# Side-chain swaps in a minibinder against a bacterial Fe3+-siderophore ABC transporter protein

A tryptophan in a surface loop is the landmark of this site on a bacterial Fe3+-siderophore ABC transporter protein. It belongs to a hydrophobic patch, with lysines and glutamates nearby.

Target sequence: MRVVSMVPSWTETLIAAGVDVVGRTKFCIHPAARVADVPVVGGTKKINWDKLRALDADLLLLDKEENPREMAEQSPIAVYASHVRSIDDVAPELAALSGRLDARPTAPTALVDLAERWRRVCVRPAERSPRALHELPGVLEWVERPGPHVDRLVYLIWRDPWMAVGPRTFIGSMLARLGFGAAHVTQNEKYPVVDLGAFDAARTLLCFSSEPYPFARYPEVMRQPGFGGAALVDGEVFSWFGVRALEFLERSIGDA

Starting binder, with 64 residues and three helices: MTEEEQGKERVRELVRDFKEGKGNPLQLLRGIAKVLYKMEELHARDPSFDYEGFENFVEEAANQ

Structure prediction before any mutation:
């Protein structure tokens, strides 16, 4: 079965599972060596339908969080549309995708194995005591290491305006599973605009995501006055649900 | 259209999609970041290009 994936995390996952991915978006950059020869047919919001038709694909793979409904409605080929909102959604979606792709003997087994690995990292209770913030995994660089009095975390994805991650996001589910979800952003929006002055700065670690905003290129931005800590964190392992995020979770919550 | 004008039009499109609820805000920000990378490349080739002015345009569009 020949698949066009409009979802970077699915592209990474399907390639790792040995599925024949024949089309991708410009944002499907992993694994770099394997995607280099996969034709680009668009971005997450738009698809070049003429390019898609030329690929002679069997399935268009979408996600309701990333792709517009019109893309599914206008598709000239069969569609599978996932809905991944948290880490808890990944294993069920992999199981369903395995059933859809069962014409490929090797790929369905690999997807079932990945589903079981995702299930295992998700069934662990998140009830352990809040972790000390200096133990946060996925840090690329500590701008300022937090002391023991720093007990809050704000995860930032953009500046001007400052935009944060709320608890009802994929990134929020990652943080919660790792034991770092307590008492952060209280707004109902998934990715709220925030006022840094509204936080108790001395007790707060600012986590600057390496993407989408390129915080690593602007280290002075990461030095916000009065905050109890600051870290550049790996935005891809926190926000993608591909094999790298799974491996990150497996290492970070381990056998503990 | 110039590379700068293409970049501005792409940013306007992404912001419009955000306001109309046509996508995940994280994905729209990834699109804007890609435009910013392209404009940095333009600045490297043409130092007279006002990259700071382009950043201000993006900031203004995002803050509406």
């Amino acid at each position: 079965m020949r698949v066009v994936s409009m979802v970077p995390s699915w592209t990474e996952t399907l390639i790792a599972a040995g599925v024949d991915v024949v089309g991708r978006t410009k944002f499907c950059i992993h694994p770099a060596a394997r995607v280099a020869d996969v034709p680009v047919v668009g971005g997450t919001k738009k698809i070049n339908w003429d390019k898609l038709r030329a690929l002679d694909a069997d399935l268009l793979l979408l996600d309701k969080e990333e792709n517009p409904r019109e893309m599914a409605e206008q598709s000239p080929i069969a569609v599978y549309a996932s809905h991944v909102r948290s880490i808890d959604d990944v294993a069920p979606e992999l199981a369903a995708l395995s059933g859809r792709l069962d014409a490929r003997p090797t790929a369905p087994t690999a997807l079932v194995d990945l589903a079981e690995r995702w299930r295992r990292v998700c069934v662990r209770p998140a009830e352990r005591s809040p972790r000390a913030l200096h133990e946060l995994p996925g840090v690329l660089e500590w701008v300022e290491r937090p002391g023991p009095h720093v007990d809050r975390l704000v995860y930032l994805i953009w500046r001007d305006p400052w935009m944060a991650v709320g608890p009802r996001t994929f990134i929020g589910s990652m943080l919660a599973r790792l034991g770092f979800g307590a008492a952060h952003v209280t707004q109902n929006e998934k990715y709220p605009v925030v006022d840094l002055g509204a936080f108790d700065a001395a007790r707060t670690l600012l986590c600057f995501s390496s993407e989408p905003y390129p915080f690593a290129r602007y280290p002075e931005v990461m030095r916000q006055p009065g905050f109890g800590g600051a870290a550049l964190v790996d935005g891809e392992v926190f926000s993608w649900f591909g094999v790298r995020a799974l491996e990150f979770l497996e290492r970070s919550i381990g056998d503990a | 259209m110039t590379e700068e004008e293409q970049g501005k039009e792409r940013v306007r499109e992404l912001v419009r999609d955000f306001k109309e609820g046509k996508g995940n805000p994280l994905q729209l920000l990834r699109g804007i970041a890609k435009v910013l990378y392209k404009m940095e490349e333009l600045h490297a080739r043409d130092p007279s290009f006002d990259y700071e002015g382009f950043e201000n345009f993006v900031e203004e569009a995002a803050n509406q």

All structures and binding outcomes here are computed predictions, and none comes from an experiment.

At the start, binder helix 2 lays L29, I32, A33 and L36 against that tryptophan, target W158. Each step modifies the current lead, meaning the best design so far, and is compared with it. Swapped positions always belong to the binder.

## Step 1: G31V and E40Y

Swapping G to V at position 31 and E to Y at position 40 gives a predicted loss. In helix 2, G31 grazes target F27, while E40 forms a salt bridge with target R217 and a hydrogen bond with Y218. The variant cannot be placed reliably, and either crowding or the missing charge could be responsible.

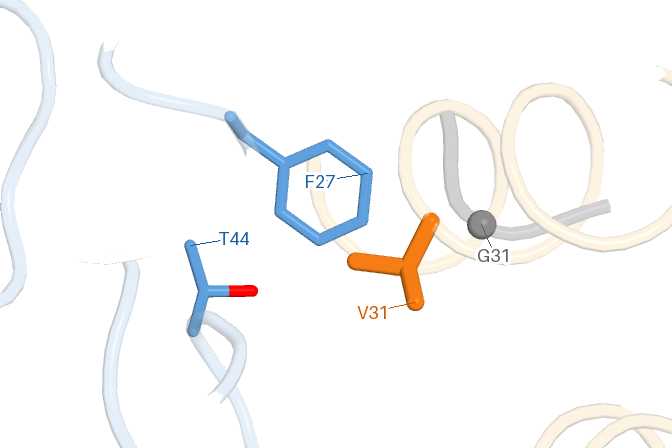
G31V beside target F27 and T44, with the old side chain gray, the new one orange and target residues blue. The close-ups each come from a single predicted structure, whose polar contacts are dashed; the text goes by what most predictions agree on, which may be fewer bonds.

## Step 2: G23Q and L29E

G to Q at position 23, with L to E at position 29, is predicted to impair binding severely. Loop residue G23 brushes target K45, and L29 nestles among target I157, W158, M163 and P212. No dependable pose emerges. Burying a carboxylate is probably costly, though the loop swap may also contribute.

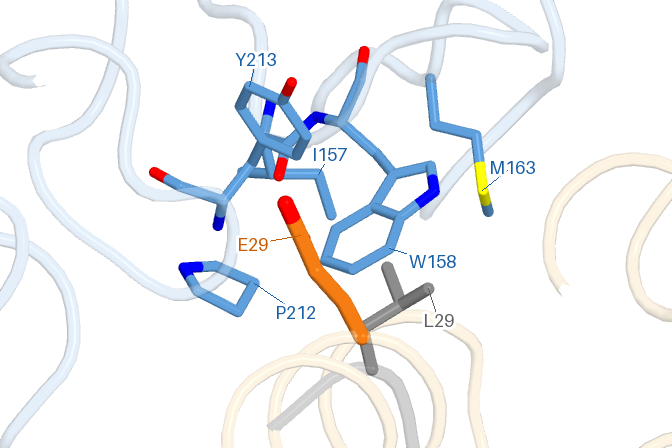
L29E laid onto the earlier pose, with target I157, W158, M163 and P212.

## Step 3: G23A

G to A at position 23 alone brings a large predicted loss. The binding mode becomes uncertain, which glycine's faint contact with target K45 hardly explains. The loop may need a backbone shape that glycine adopts most easily.

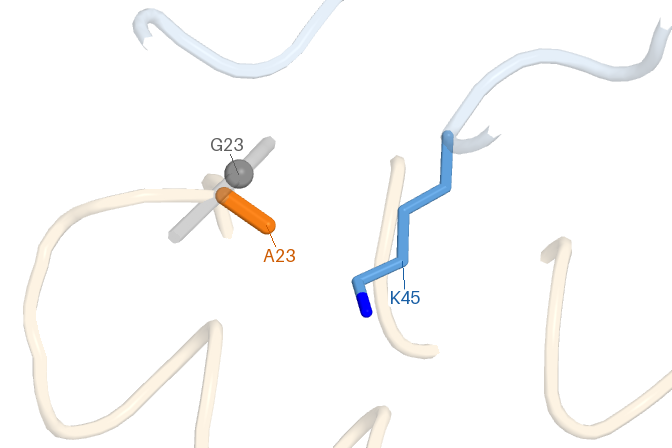
G23A next to target K45.

## Step 4: Q27Y and K34S

Q to Y at position 27 and K to S at position 34 produce a large predicted gain. Q27 hydrogen-bonds to target E66, whereas the tyrosine lies across both E65 and E66. S34 keeps the lysine's contact with target F27 and removes a positive charge beside target K26. Binder N24, L26 and R30 also gain contacts with target Y191, I157 and F27, respectively. Broader packing or reduced repulsion could explain the result, and both swaps enter the current lead.

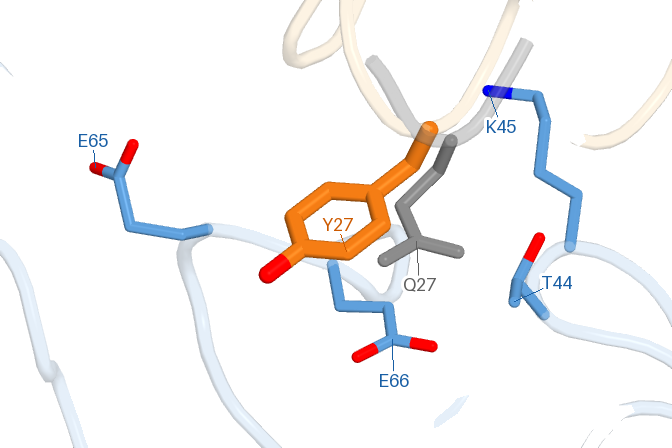
Q27Y with target T44, K45, E65 and E66.

## Step 5: Y27R

Changing Y to R at position 27 is predicted to be very damaging. Arginine makes a salt bridge with target E66 but gives up the packing against E65, and binder N24 trades its hydrogen bonds to target E65 and Y191 for one to E66. The ring's fit apparently matters more than charge pairing.

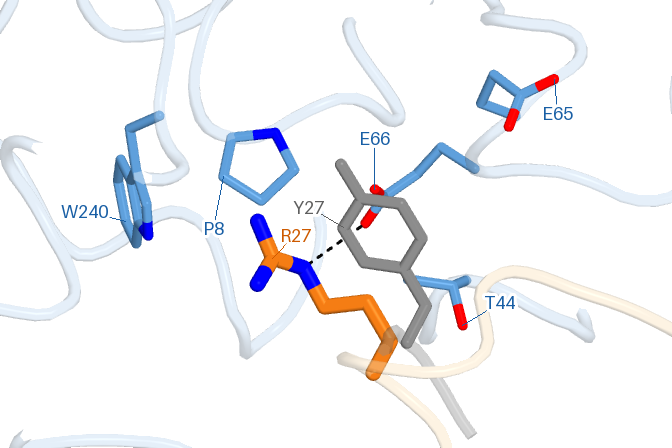
Y27R near target E65, E66 and W240.

## Step 6: L29E and A33L

A large predicted loss follows L to E at position 29 and A to L at position 33. Both original residues rest on target W158, and the variant has no trustworthy placement. Glutamate again puts charge in a greasy patch, but leucine may also be too big for alanine's space.

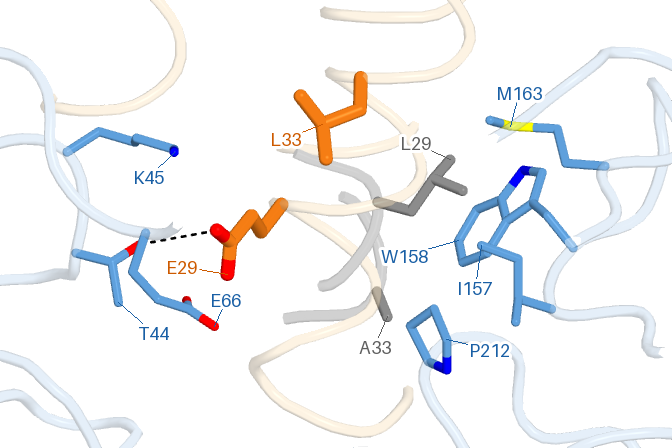
L29E and A33L with target I157, W158, M163 and P212.

## Step 7: K22W

K to W at position 22 is predicted to weaken binding sharply. This loop lysine has no lasting contact with the target and the variant's pose is unresolved, so the contacts offer no explanation.

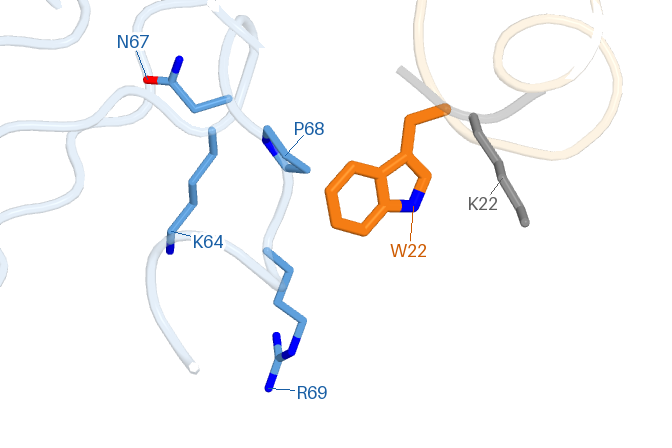
K22W laid onto the earlier pose, near target K64, N67, P68 and R69.

## Step 8: A62L

A to L at position 62 is predicted to improve binding. From helix 3, alanine only skims target D160 and P161, while leucine settles against W158 and P161. The longer side chain plausibly extends the hydrophobic cover over the tryptophan. L62 joins the current lead.

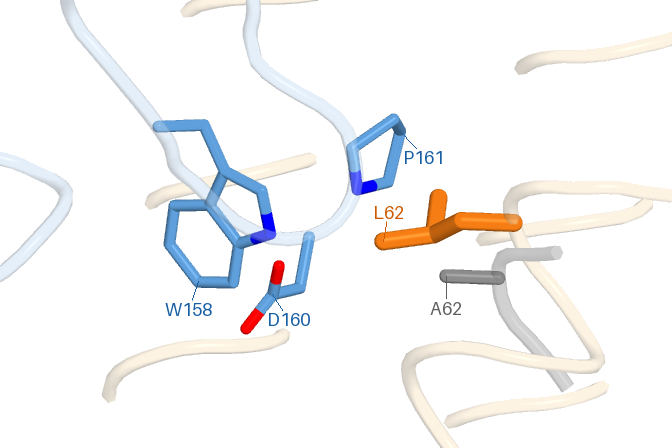
A62L beside target W158, D160 and P161.

## Step 9: P25A and K38D

Together, P to A at position 25 and K to D at position 38 are predicted to be highly damaging. Alanine still meets target Y191, and aspartate removes a like charge near target K26 without finding a partner. Binder F18, L26 and L28 lose contact with target M163, I157 and K45, respectively. Proline may help seat the start of helix 2, but the two effects cannot be separated.

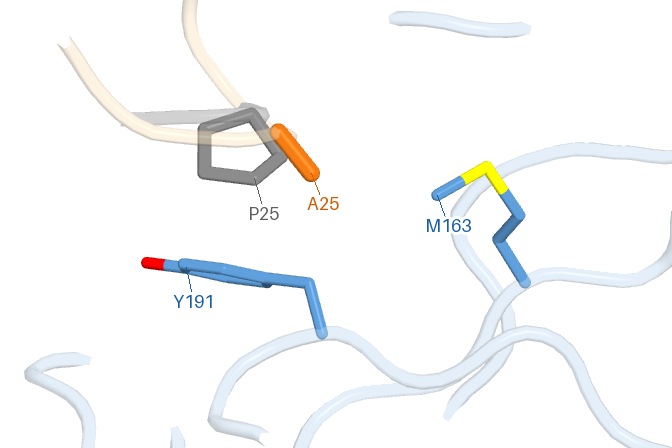
P25A with target M163 and Y191.

## Step 10: N24S

With N to S at position 24, the predicted loss is large. The loop asparagine hydrogen-bonds to target E65 and leans on Y191. Serine leaves only a bond between its backbone and that of E65, so it seems too short to serve both partners.

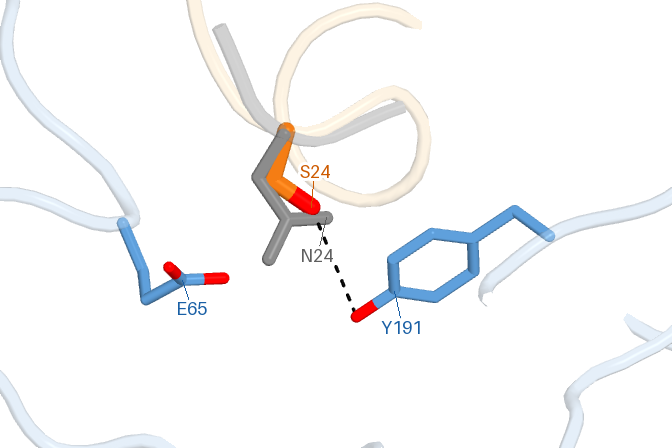
N24S with target E65 and Y191.

## Step 11: D17W and E40W

D to W at position 17 plus E to W at position 40 is predicted to impair binding greatly. D17 in helix 1 pairs with target K45, and E40 with target R217. Tryptophan can form neither salt bridge, and no reliable complex results. Lost charge or added bulk at either position may be the cause.

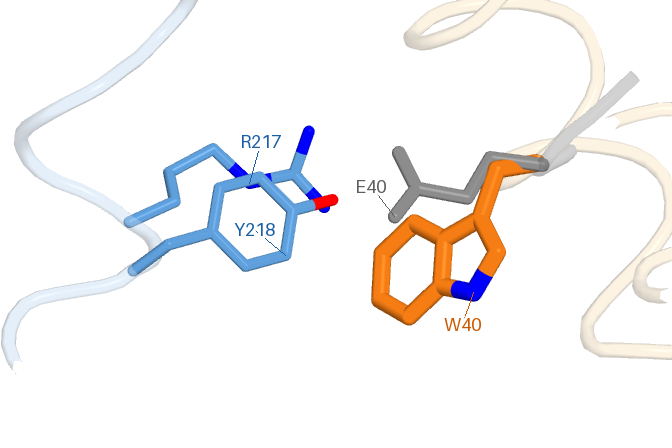
E40W laid onto the earlier pose, beside target R217 and Y218.

## Step 12: L62R

L to R at position 62 carries a heavy predicted loss. Leucine's packing against target W158 and P161 gives way to glancing contacts, and binder N63 comes away from P161. This spot appears to prefer nonpolar bulk to a long, charged side chain.

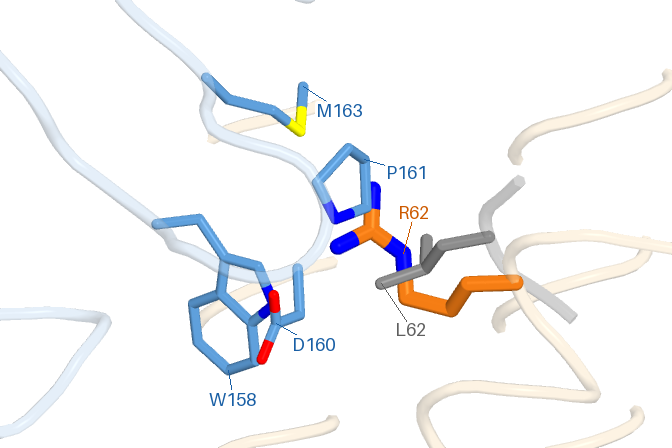
L62R near target W158, D160, P161 and M163.

## Step 13: L26N

Swapping L to N at position 26 is predicted to be severely damaging. Leucine, early in helix 2, sits among target I157, Y191 and P212. Asparagine merely brushes target E66, the binder shifts, and its N24 stops packing against Y191. A polar amide is probably a poor match for this pocket.

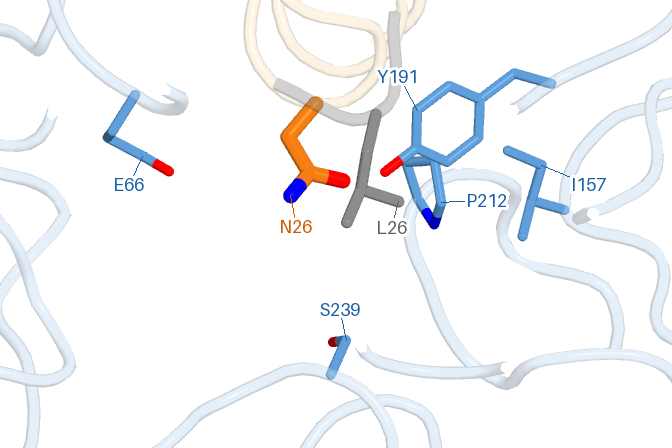
L26N with target E66, I157, Y191 and P212.

## Step 14: L26V

L to V at position 26 yields a predicted loss, milder than with asparagine. Valine keeps target Y191 but misses I157 and P212, and binder L28 loses target K45. That suggests the pocket needs reach as well as hydrophobicity.

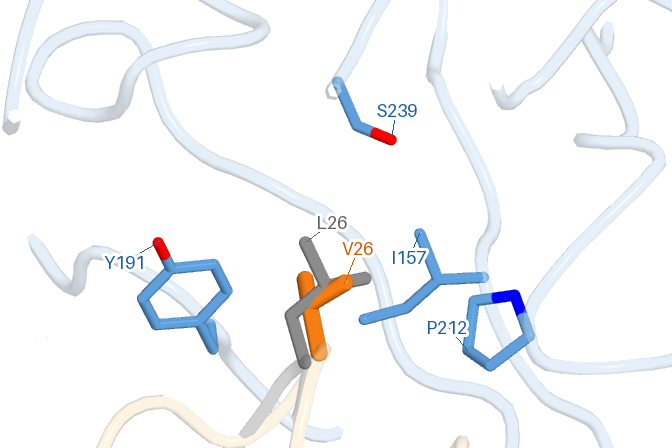
L26V with target I157, Y191 and P212.

## Step 15: I32W

For I to W at position 32, the prediction is a large loss. Both side chains lie against target W158, so the contacts leave this unexplained. The larger ring may simply fit poorly on this face of helix 2.

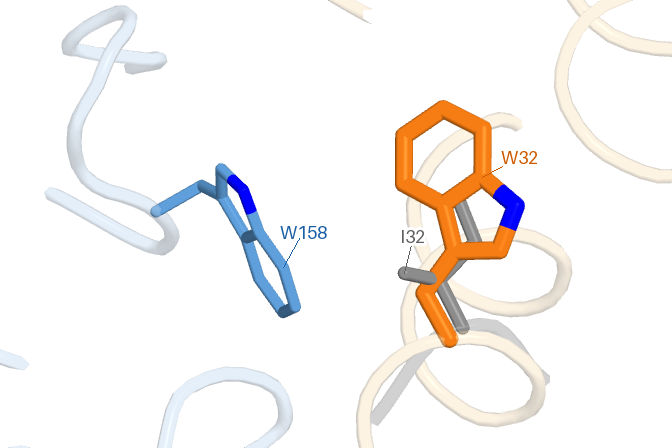
I32W beside target W158.

## Step 16: F18I

F to I at position 18 is predicted to be advantageous. The helix 1 phenylalanine touches target M163, whereas isoleucine has no persistent target contact, and binder L28 also leaves target K45. Lost contacts do not account for a gain, so perhaps the binder's own helices fit together better. I18 is carried forward.

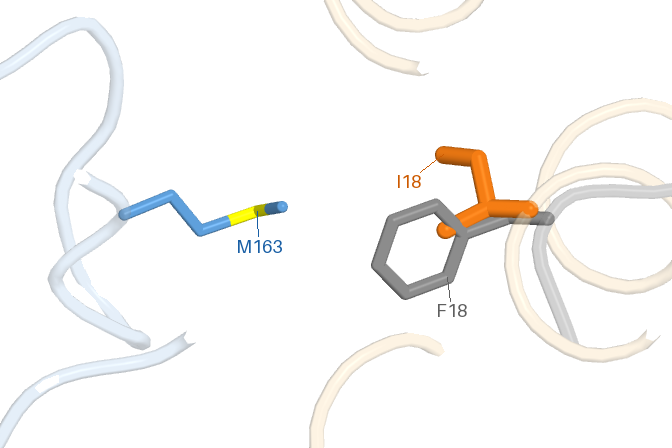
F18I near target M163.

## Step 17: R10E and K38E

R to E at position 10 and K to E at position 38 deliver a predicted gain. Beforehand, R10 in helix 1 sits near target K46, and K38 in helix 2 near target K26. Now E38 forms a salt bridge with K26, which E10 only grazes. Binder E13 gains a salt bridge with target K45 and binder L14 meets target T44, although binder R30 loses its bridge to target E211.

Better charge matching is the likely reason, with neither swap tested alone. Glutamate may reach K26 where the shorter aspartate of step 9 does not. Both swaps are kept.

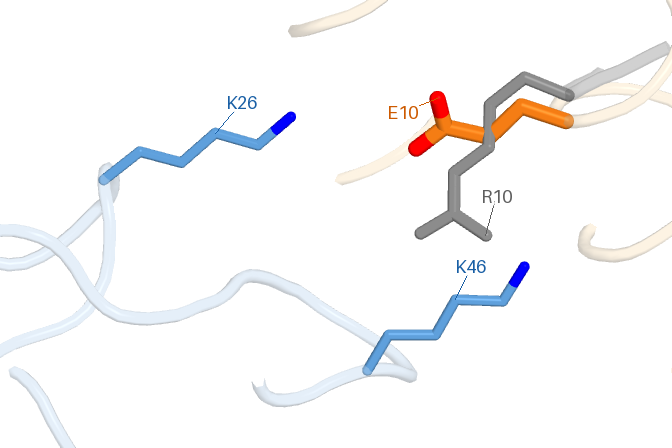
R10E with target K26 and K46.

## What this target wants from a binder

The best design comes from step 17 and carries R10E, F18I, Q27Y, K34S, K38E and A62L, for a large predicted gain over the start.

Its sequence: MTEEEQGKEEVRELVRDIKEGKGNPLYLLRGIASVLYEMEELHARDPSFDYEGFENFVEEALNQ

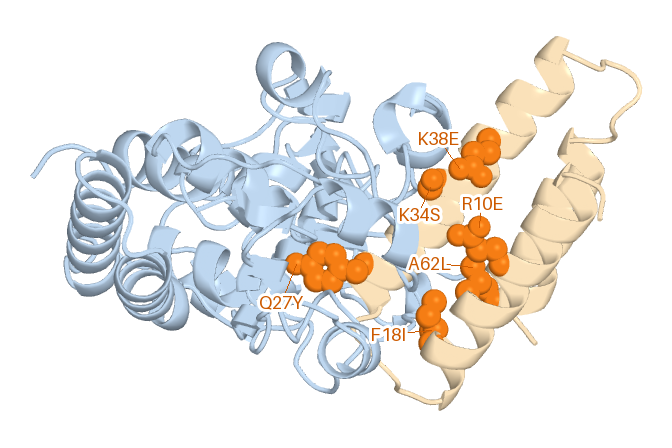
The final complex, with the target pale blue, the binder pale orange and side chains that differ from the start as orange spheres.

The predictions favor a closely fitted hydrophobic center. Binder L29, I32, A33, L36 and L62 cover target W158, while L26 reaches target I157, I171, Y191 and P212. Leucine outperforms the alternatives tried at 26 and 62, and isoleucine is preferred to the aromatics tried at 18 and 32.

Beside that center, they favor tyrosine at 27 against target E65 and E66, asparagine at 24 linking E65 and Y191, and glycine at 23 in the loop. At the rim, they favor acids facing basic residues: binder E13 and D17 with target K45, E38 with K26, and E40 with R217, although the evidence here comes from paired swaps.

The changes to avoid, by these predictions, are polar or charged side chains in the hydrophobic patch, tryptophan at 22 or 32, and arginine at 27, even though it makes a salt bridge.